Editing a minibinder against EsiB

The target is the secretory immunoglobulin A-binding protein EsiB from the Sinorhizobium/Ensifer group: MIQHLWTWLRAIFAGKARRQPVLADPPPPGATTIAPRLIELAKGGNVDAQAALGEHFFGDTEENLAAAYHWNGLAARGGHIGAQGRLATIYHEGLGVERNPKEAFRWWHSAALQDHYGAQMMIAAAYELGIVVEADLEEAAYWVSRSYFGAGDRPEALEFVGAYYESVIRKLSEEQRLRVAERLRHLAETTSR

The starting binder has 93 residues and three helices: MKTFKERALENLVKGRGPLFITNERALRMIREIIREVDEAIEKLKRKFEEDMRRAGSGEDREDIERDFYRDLRYLRFIRFFLEVLELAILKNM

The predicted pose of the binder on its target:
């Protein structure tokens, strides 16, 4: 049980864009060398190539942290969900840049808007605790609901996301629950095309 | 036939959670996962020391270091996230 949750947590926080549950083992360690073609594509503006370089340097020594900031920054501005999550971590931890919690929140929020489930959980916790934003229980409930509804009824979701989700919705009044539910219903209608 | 999202939305409106668990039970679950993460970090550190000893001054050292720091960053971030959730649950008690 815990092993399945562990595998899922690693997949989520590795910055994968897909909403589907991950049943397989995490991907193997990154490449030991950078293909010259990858560098050419990244310099040419290819967002996926920029994100691949960003991921490569993100797991590297402190000497390469400036490169991680550069490439994840480009990919994140290009809309790459995984790079947005990595850039948020870079600002949160001060990896090659000065710590900036507000920028970290902005990039986690951008990733959360694109259904990055880990980012949605971080945004929910930030709103519940008033971290870099004014505390707002309804906003916390909205974001944790998006994460939980997106994870489906999988057992690992019920153990991890479901526990936090339940702790938040238990605190809502009926009026607050109705408002959050209406936001979620409206979102589903507008995103179904 | 109702989808998972439709059922979850109805439960939200009615104030029903997916689990009937207490804050104490939720806290125990989070703390157990934190222990698993801490054990994984210690296991990673031991593996790193062993791999560095076997590599000596060989060319494999950079690869071993890269993989270690990458994995350590993911584990530490997950641990931080779990601590934030623990704090949020504690504030509800």
């Amino acid at each position: 049980m815990i092993q399945h949750l562990w595998t899922w947590l690693r997949a989520i926080f590795a910055g994968k864009a897909r909403r589907q549950p991950v049943l397989a083992d995490p991907p193997p360690p990154g490449a030991t060398t950078i293909a010259p073609r990858l560098i050419e594509l990244a310099k040419g503006g290819n967002v996926d190539a920029q994100a691949a370089l960003g991921e490569h340097f993100f797991g590297d020594t402190e000497e390469n942290l400036a490169a991680a900031y550069h490439w994840n920054g480009l990919a994140a501005r290009g809309g790459h969900i995984g790079a947005q999550g990595r850039l948020a971590t870079i600002y949160h931890e001060g990896l090659g840049v000065e710590r900036n919690p507000k920028e970290a929140f902005r990039w986690w929020h951008s990733a959360a808007l694109q259904d990055h489930y880990g980012a949605q959980m971080m945004i929910a916790a930030a709103y519940e605790l008033g971290i870099v934003v004014e505390a707002d229980l309804e906003e916390a409930a909205y974001w944790v609901s998006r994460s939980y509804f997106g994870a489906g009824d999988r057992p690992e979701a019920l153990e991890f996301v479901g526990a936090y989700y339940e702790s938040v919705i238990r605190k809502l009044s009926e009026e607050q629950r109705l408002r959050v539910a209406e936001r979620l219903r409206h979102l589903a209608e507008t995103t179904s095309r | 036939m109702k989808t998972f999202k439709e059922r979850a939305l109805e439960n939200l409106v009615k104030g029903r959670g997916p689990l009937f668990i207490t804050n104490e039970r939720a806290l125990r679950m989070i703390r157990e996962i934190i222990r698993e993460v801490d054990e994984a970090i210690e296991k990673l550190k031991r593996k790193f020391e062993e791999d560095m000893r076997r590599a000596g001054s060989g060319e494999d050292r950079e690869d071993i270091e890269r993989d270690f720091y990458r994995d350590l960053r993911y584990l530490r971030f997950i641990r931080f996230f779990l601590e934030v959730l623990e704090l949020a649950i504690l504030k509800n008690m």

The site is largely helical. The binder's first helix lies against target Tyr148, Phe149 and Ala181, and the following loop hydrogen-bonds to target Glu166 and Arg170. The second helix meets target Phe160 and the N-terminal segment, while the third crosses a hydrophobic surface that includes target Phe13, Trp108 and Met122.

All structures and outcomes here are computed predictions, untested by experiment. Each mutant is compared with the reference, the best design so far, which is initially the starting binder.

The first mutant, Asp63Glu, scores level with the reference. In the third helix, Asp63 rests against target Thr32, whereas the longer glutamate hydrogen-bonds to the backbone of target Gly30. Trading one contact for another at the same charge brings no net benefit, and the edit is not kept.

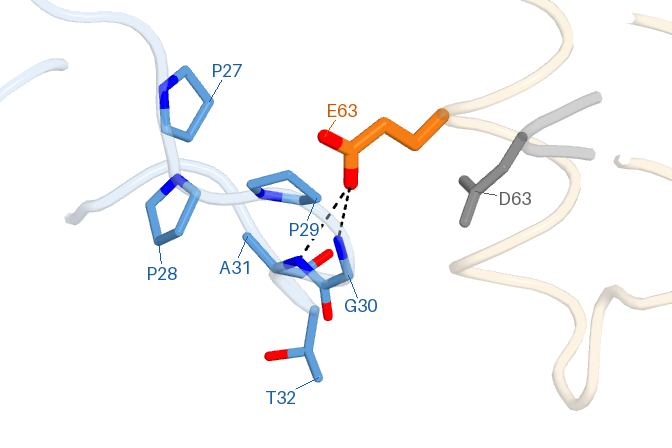
Asp63Glu near target Gly30 and Thr32, with the old side chain gray, the new one orange and target residues blue. Here and below, any dashes link polar atoms that lie close in one sampled model; the text counts only contacts that most of the models share.

Thr22Tyr is inferior by the score. The loop threonine only grazes target Arg170, and the tyrosine cannot be placed reliably. A bulky ring may suit this loop poorly, but the contacts do not establish a cause.

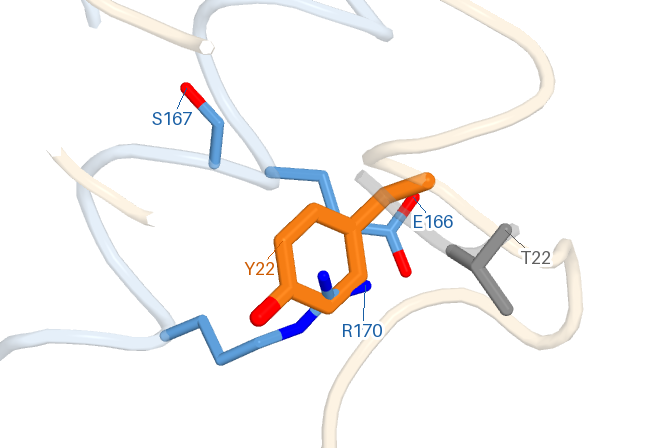
Thr22Tyr laid onto the reference pose, beside target Glu166, Ser167 and Arg170.

Leu9Met with Leu82Arg scores below the reference. Leu9 in the first helix sits among target Phe149, Ala181, Leu184 and Arg185, and Leu82 in the third touches target Phe160. Neither replacement has a dependable modelled position. Putting a charge at a hydrophobic contact could be costly, though either edit may be responsible.

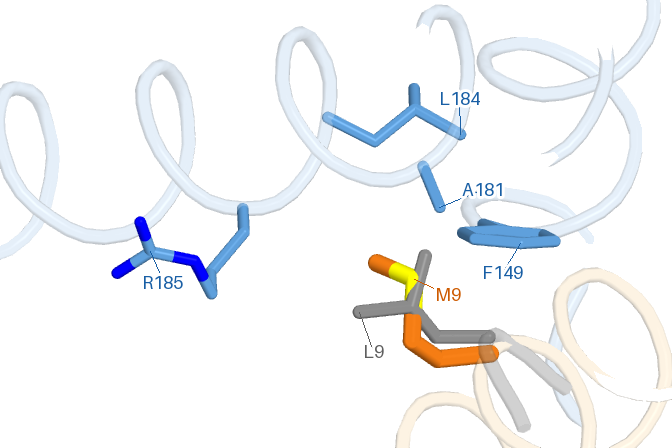
Leu9Met among target Phe149, Ala181, Leu184 and Arg185.

Tyr74Trp leaves the score about unchanged. This third-helix position exchanges contact with target Ala14 for Phe58 and Arg86, and binder Asn92 gains a hydrogen bond to target Glu128. The larger ring appears to be tolerated without adding anything, so tyrosine stays.

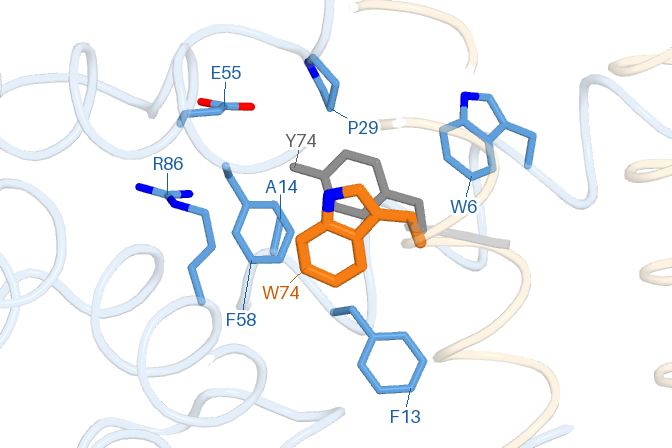
Tyr74Trp with target Ala14, Phe58 and Arg86.

The mutant combining Ala88Glu and Asn92Gly scores far below the reference. Near the end of the third helix, Ala88 fits against target Leu129 and Tyr164, while Asn92 hydrogen-bonds to target Lys171 and the Ser167 backbone. The new arrangement is uncertain. Glutamate may crowd a nonpolar spot, and glycine has no side chain for those bonds and tends to loosen helices, but their effects cannot be separated.

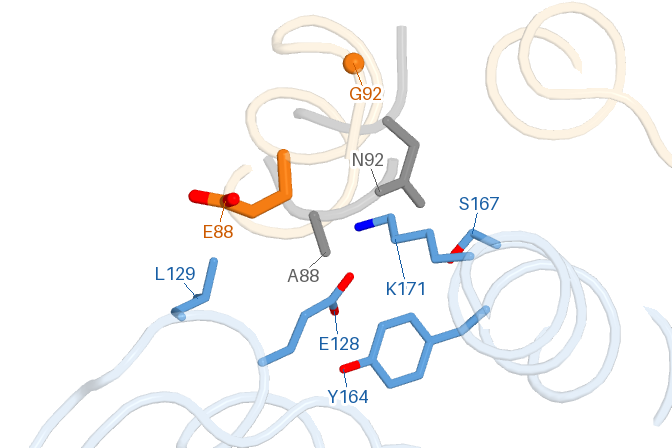
Ala88Glu and Asn92Gly near target Leu129, Tyr164, Ser167 and Lys171.

Gly15Thr with Leu82Met is also far inferior by the score. Gly15 in the loop just brushes target Arg177, Leu82 lies against target Phe160, and the prediction settles on no position for either substitute. The loop may need glycine's backbone freedom, or flexible methionine may fit less well than leucine. The starting binder remains the reference.

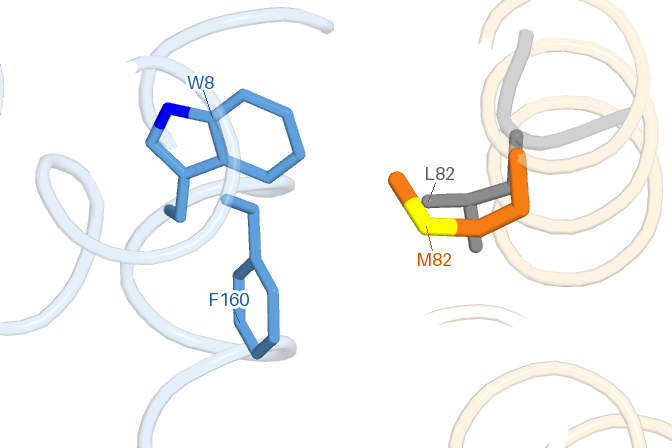
Leu82Met beside target Trp8 and Phe160.

Ile33Lys scores far above the reference. In the second helix, isoleucine touches target Leu5, whereas lysine reaches target Trp8 and Phe160. Lysine plausibly suits these aromatic neighbours because its long carbon chain can lie along a ring and its positive tip can attract a ring face. Elsewhere, binder Arg25 gains a salt bridge to target Glu159, and binder Phe81 loses contact with target Phe160, among other shifts, so the benefit may involve a wider adjustment. This mutant becomes the reference.

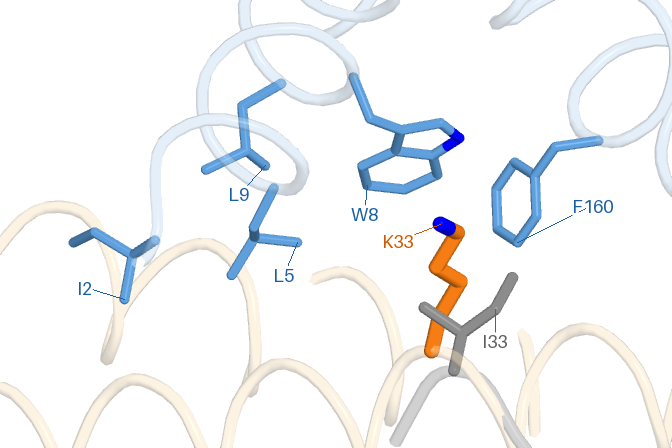
Ile33Lys with target Leu5, Trp8 and Phe160.

Phe81Tyr scores below the new reference. The third-helix ring keeps target Ile12, Met121 and Met122 as neighbours but exchanges Phe13 for Gly118. Binder Arg66 also loses contacts, including a salt bridge to target Asp60. The added hydroxyl is probably awkward in such nonpolar surroundings.

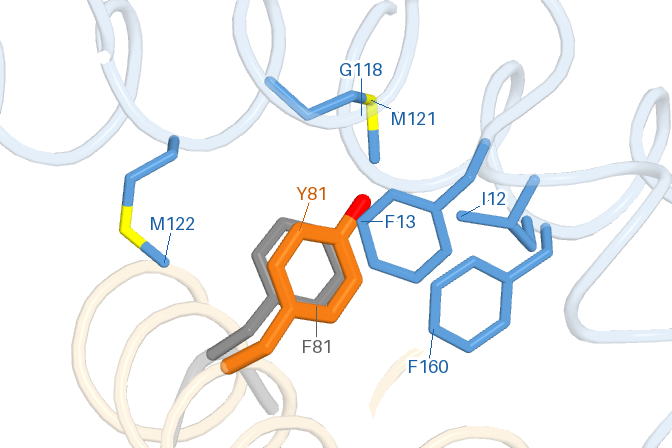
Phe81Tyr among target Ile12, Phe13, Gly118, Met121 and Met122.

Together, Ala8Leu and Phe77Leu are far inferior by the score. Position 8 still touches target Tyr148 and Phe149, but its first-helix neighbours Phe4 and Lys5 lose contacts. In the third helix, Phe77 spans target Phe13, Thr89, Trp108 and Met122, while leucine retains only Thr89. Either disturbance could matter, and gains at binder Val13 and Arg70 do not compensate.

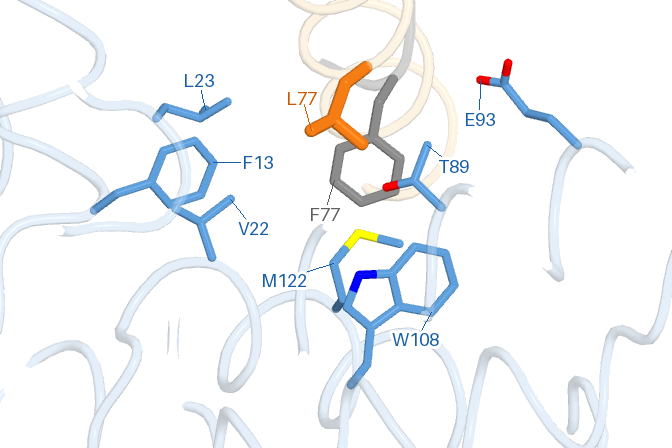
Phe77Leu with target Phe13, Val22, Leu23, Thr89, Trp108 and Met122.

Phe77Leu alone scores far below the reference too. Leucine again reaches only target Thr89, which suggests that hydrophobicity is insufficient here without the breadth of a ring. This edit is enough to cause a large drop, although that does not show Ala8Leu to be harmless.

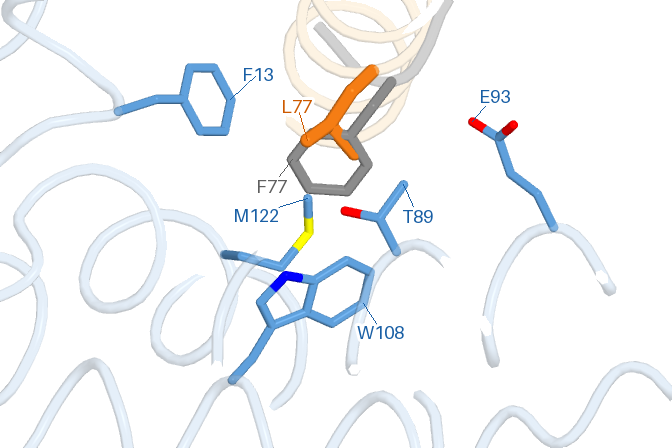
Phe77Leu beside target Phe13, Thr89, Trp108 and Met122.

Tyr74Pro is inferior by the score. In the current reference, Tyr74 hydrogen-bonds to target Glu55 and leans on Phe58 and Arg86. Proline touches target Trp6 instead, and binder Arg66 and Tyr69 lose contacts. Both the missing ring and proline's tendency to distort a helix may contribute.

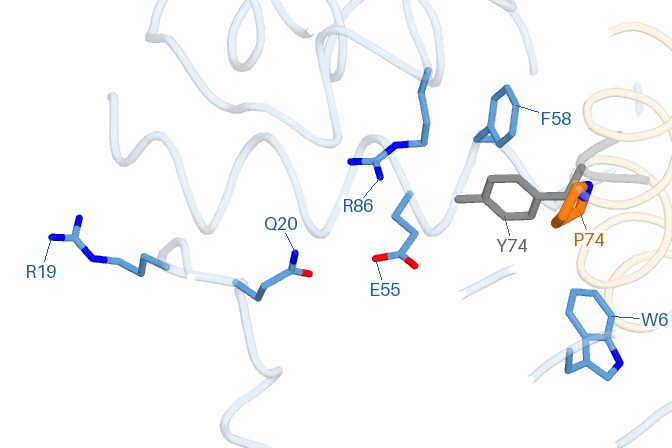
Tyr74Pro near target Trp6, Glu55, Phe58 and Arg86.

Gly17Phe with Phe80Tyr is superior by the score. In the loop, Gly17 hardly reaches target Glu166, whereas phenylalanine lies against Glu166, Ile169 and Arg170. In the third helix, position 80 meets target His92 and Met122 with either ring. Binder Val13 and Asn23 gain hydrogen bonds to target Arg177 and Ser167, respectively, while binder Pro18 loses packing. The new loop contacts are a tempting explanation, but neither edit is tested alone. Both join Lys33 in the reference.

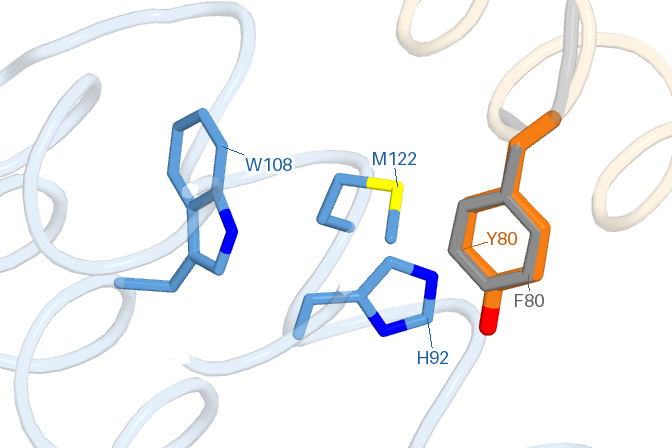
Phe80Tyr with target His92, Trp108 and Met122.

Lys47Glu with Tyr69Phe scores on a par with this reference. Position 47 in the second helix makes no lasting target contact with either charge. Position 69 in the third touches target Gly59 and Thr61 with or without its hydroxyl, so that group seems dispensable. Neither edit is carried forward.

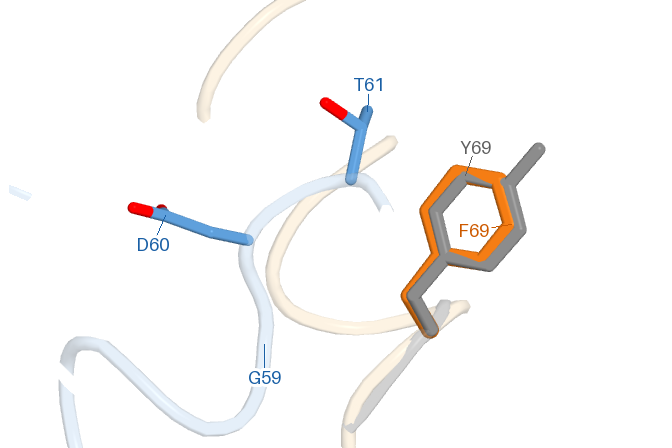
Tyr69Phe beside target Gly59, Asp60 and Thr61.

Pairing Glu36Phe with Lys43Tyr makes no appreciable difference to the score. The original second-helix residues only skim target Leu5 and Met1. Phe36 now rests on target His4 and Leu5, and Tyr43 on Met1. Extra packing at the very start of the target chain may be worth little, and the reference stands.

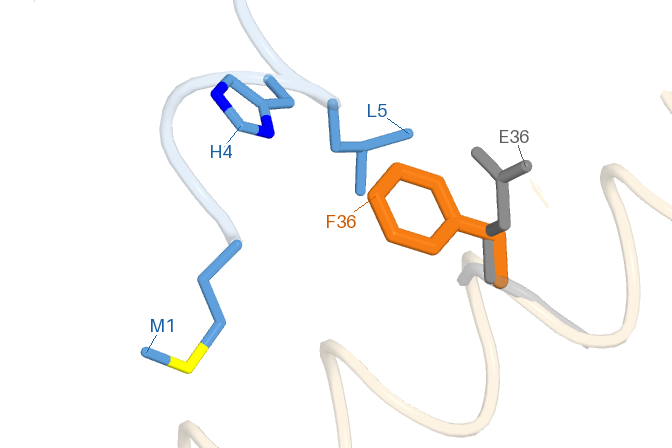
Glu36Phe near target Met1, His4 and Leu5.

Lys43Glu scores about the same as the reference. A glancing contact with target Met1 gives way to packing against Ile2, while binder Leu19 gains target Tyr148 and binder Ile78 loses target Leu23. Position 43 appears indifferent to charge reversal, and the edit is not kept.

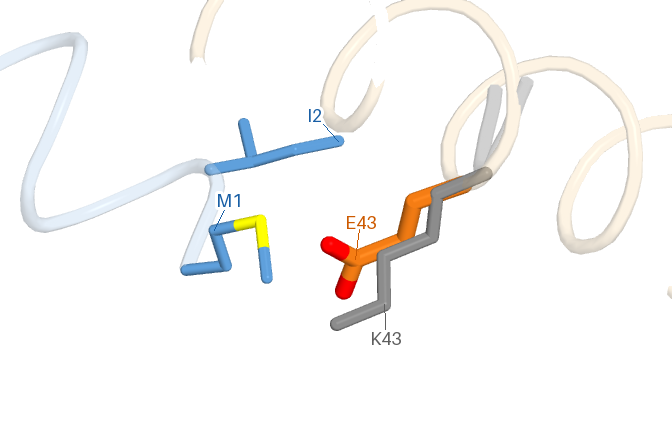
Lys43Glu beside target Met1 and Ile2.

The best design carries Gly17Phe, Ile33Lys and Phe80Tyr, scores far above the start and has a confidently predicted interface: MKTFKERALENLVKGRFPLFITNERALRMIREKIREVDEAIEKLKRKFEEDMRRAGSGEDREDIERDFYRDLRYLRFIRYFLEVLELAILKNM

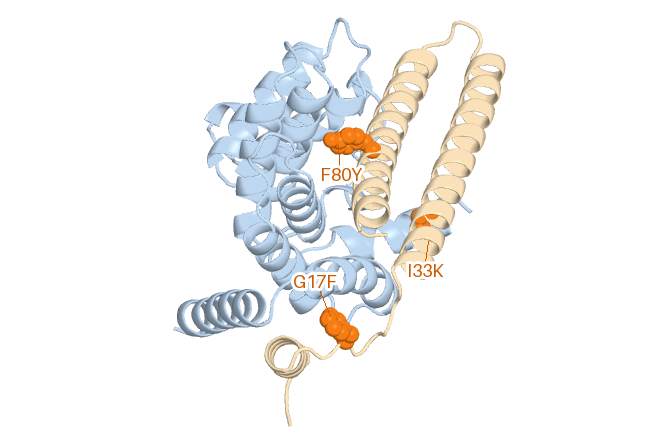
The final complex, with the target pale blue, the binder pale orange and the side chains of Phe17, Lys33 and Tyr80 as orange spheres.

For this target, the predictions favor a third helix that presents aromatic rings to the hydrophobic surface around target Met122. Binder position 77 strongly prefers phenylalanine to leucine, and position 81 prefers it to tyrosine. Position 74 accepts tyrosine or tryptophan. In the second helix, lysine at 33 beside target Trp8 gives the clearest gain from a single edit. Phe17 against target Glu166, Ile169 and Arg170 and Tyr80 against target His92 and Met122 are favored as a pair.

The predictions also favor keeping binder Leu9, Gly15, Leu82, a small Ala88 and a hydrogen-bonding Asn92, although that evidence comes only from paired edits. They count against proline at 74 and tyrosine at 22, and show no benefit from the edits tried at binder positions 36, 43, 47, 63 and 69.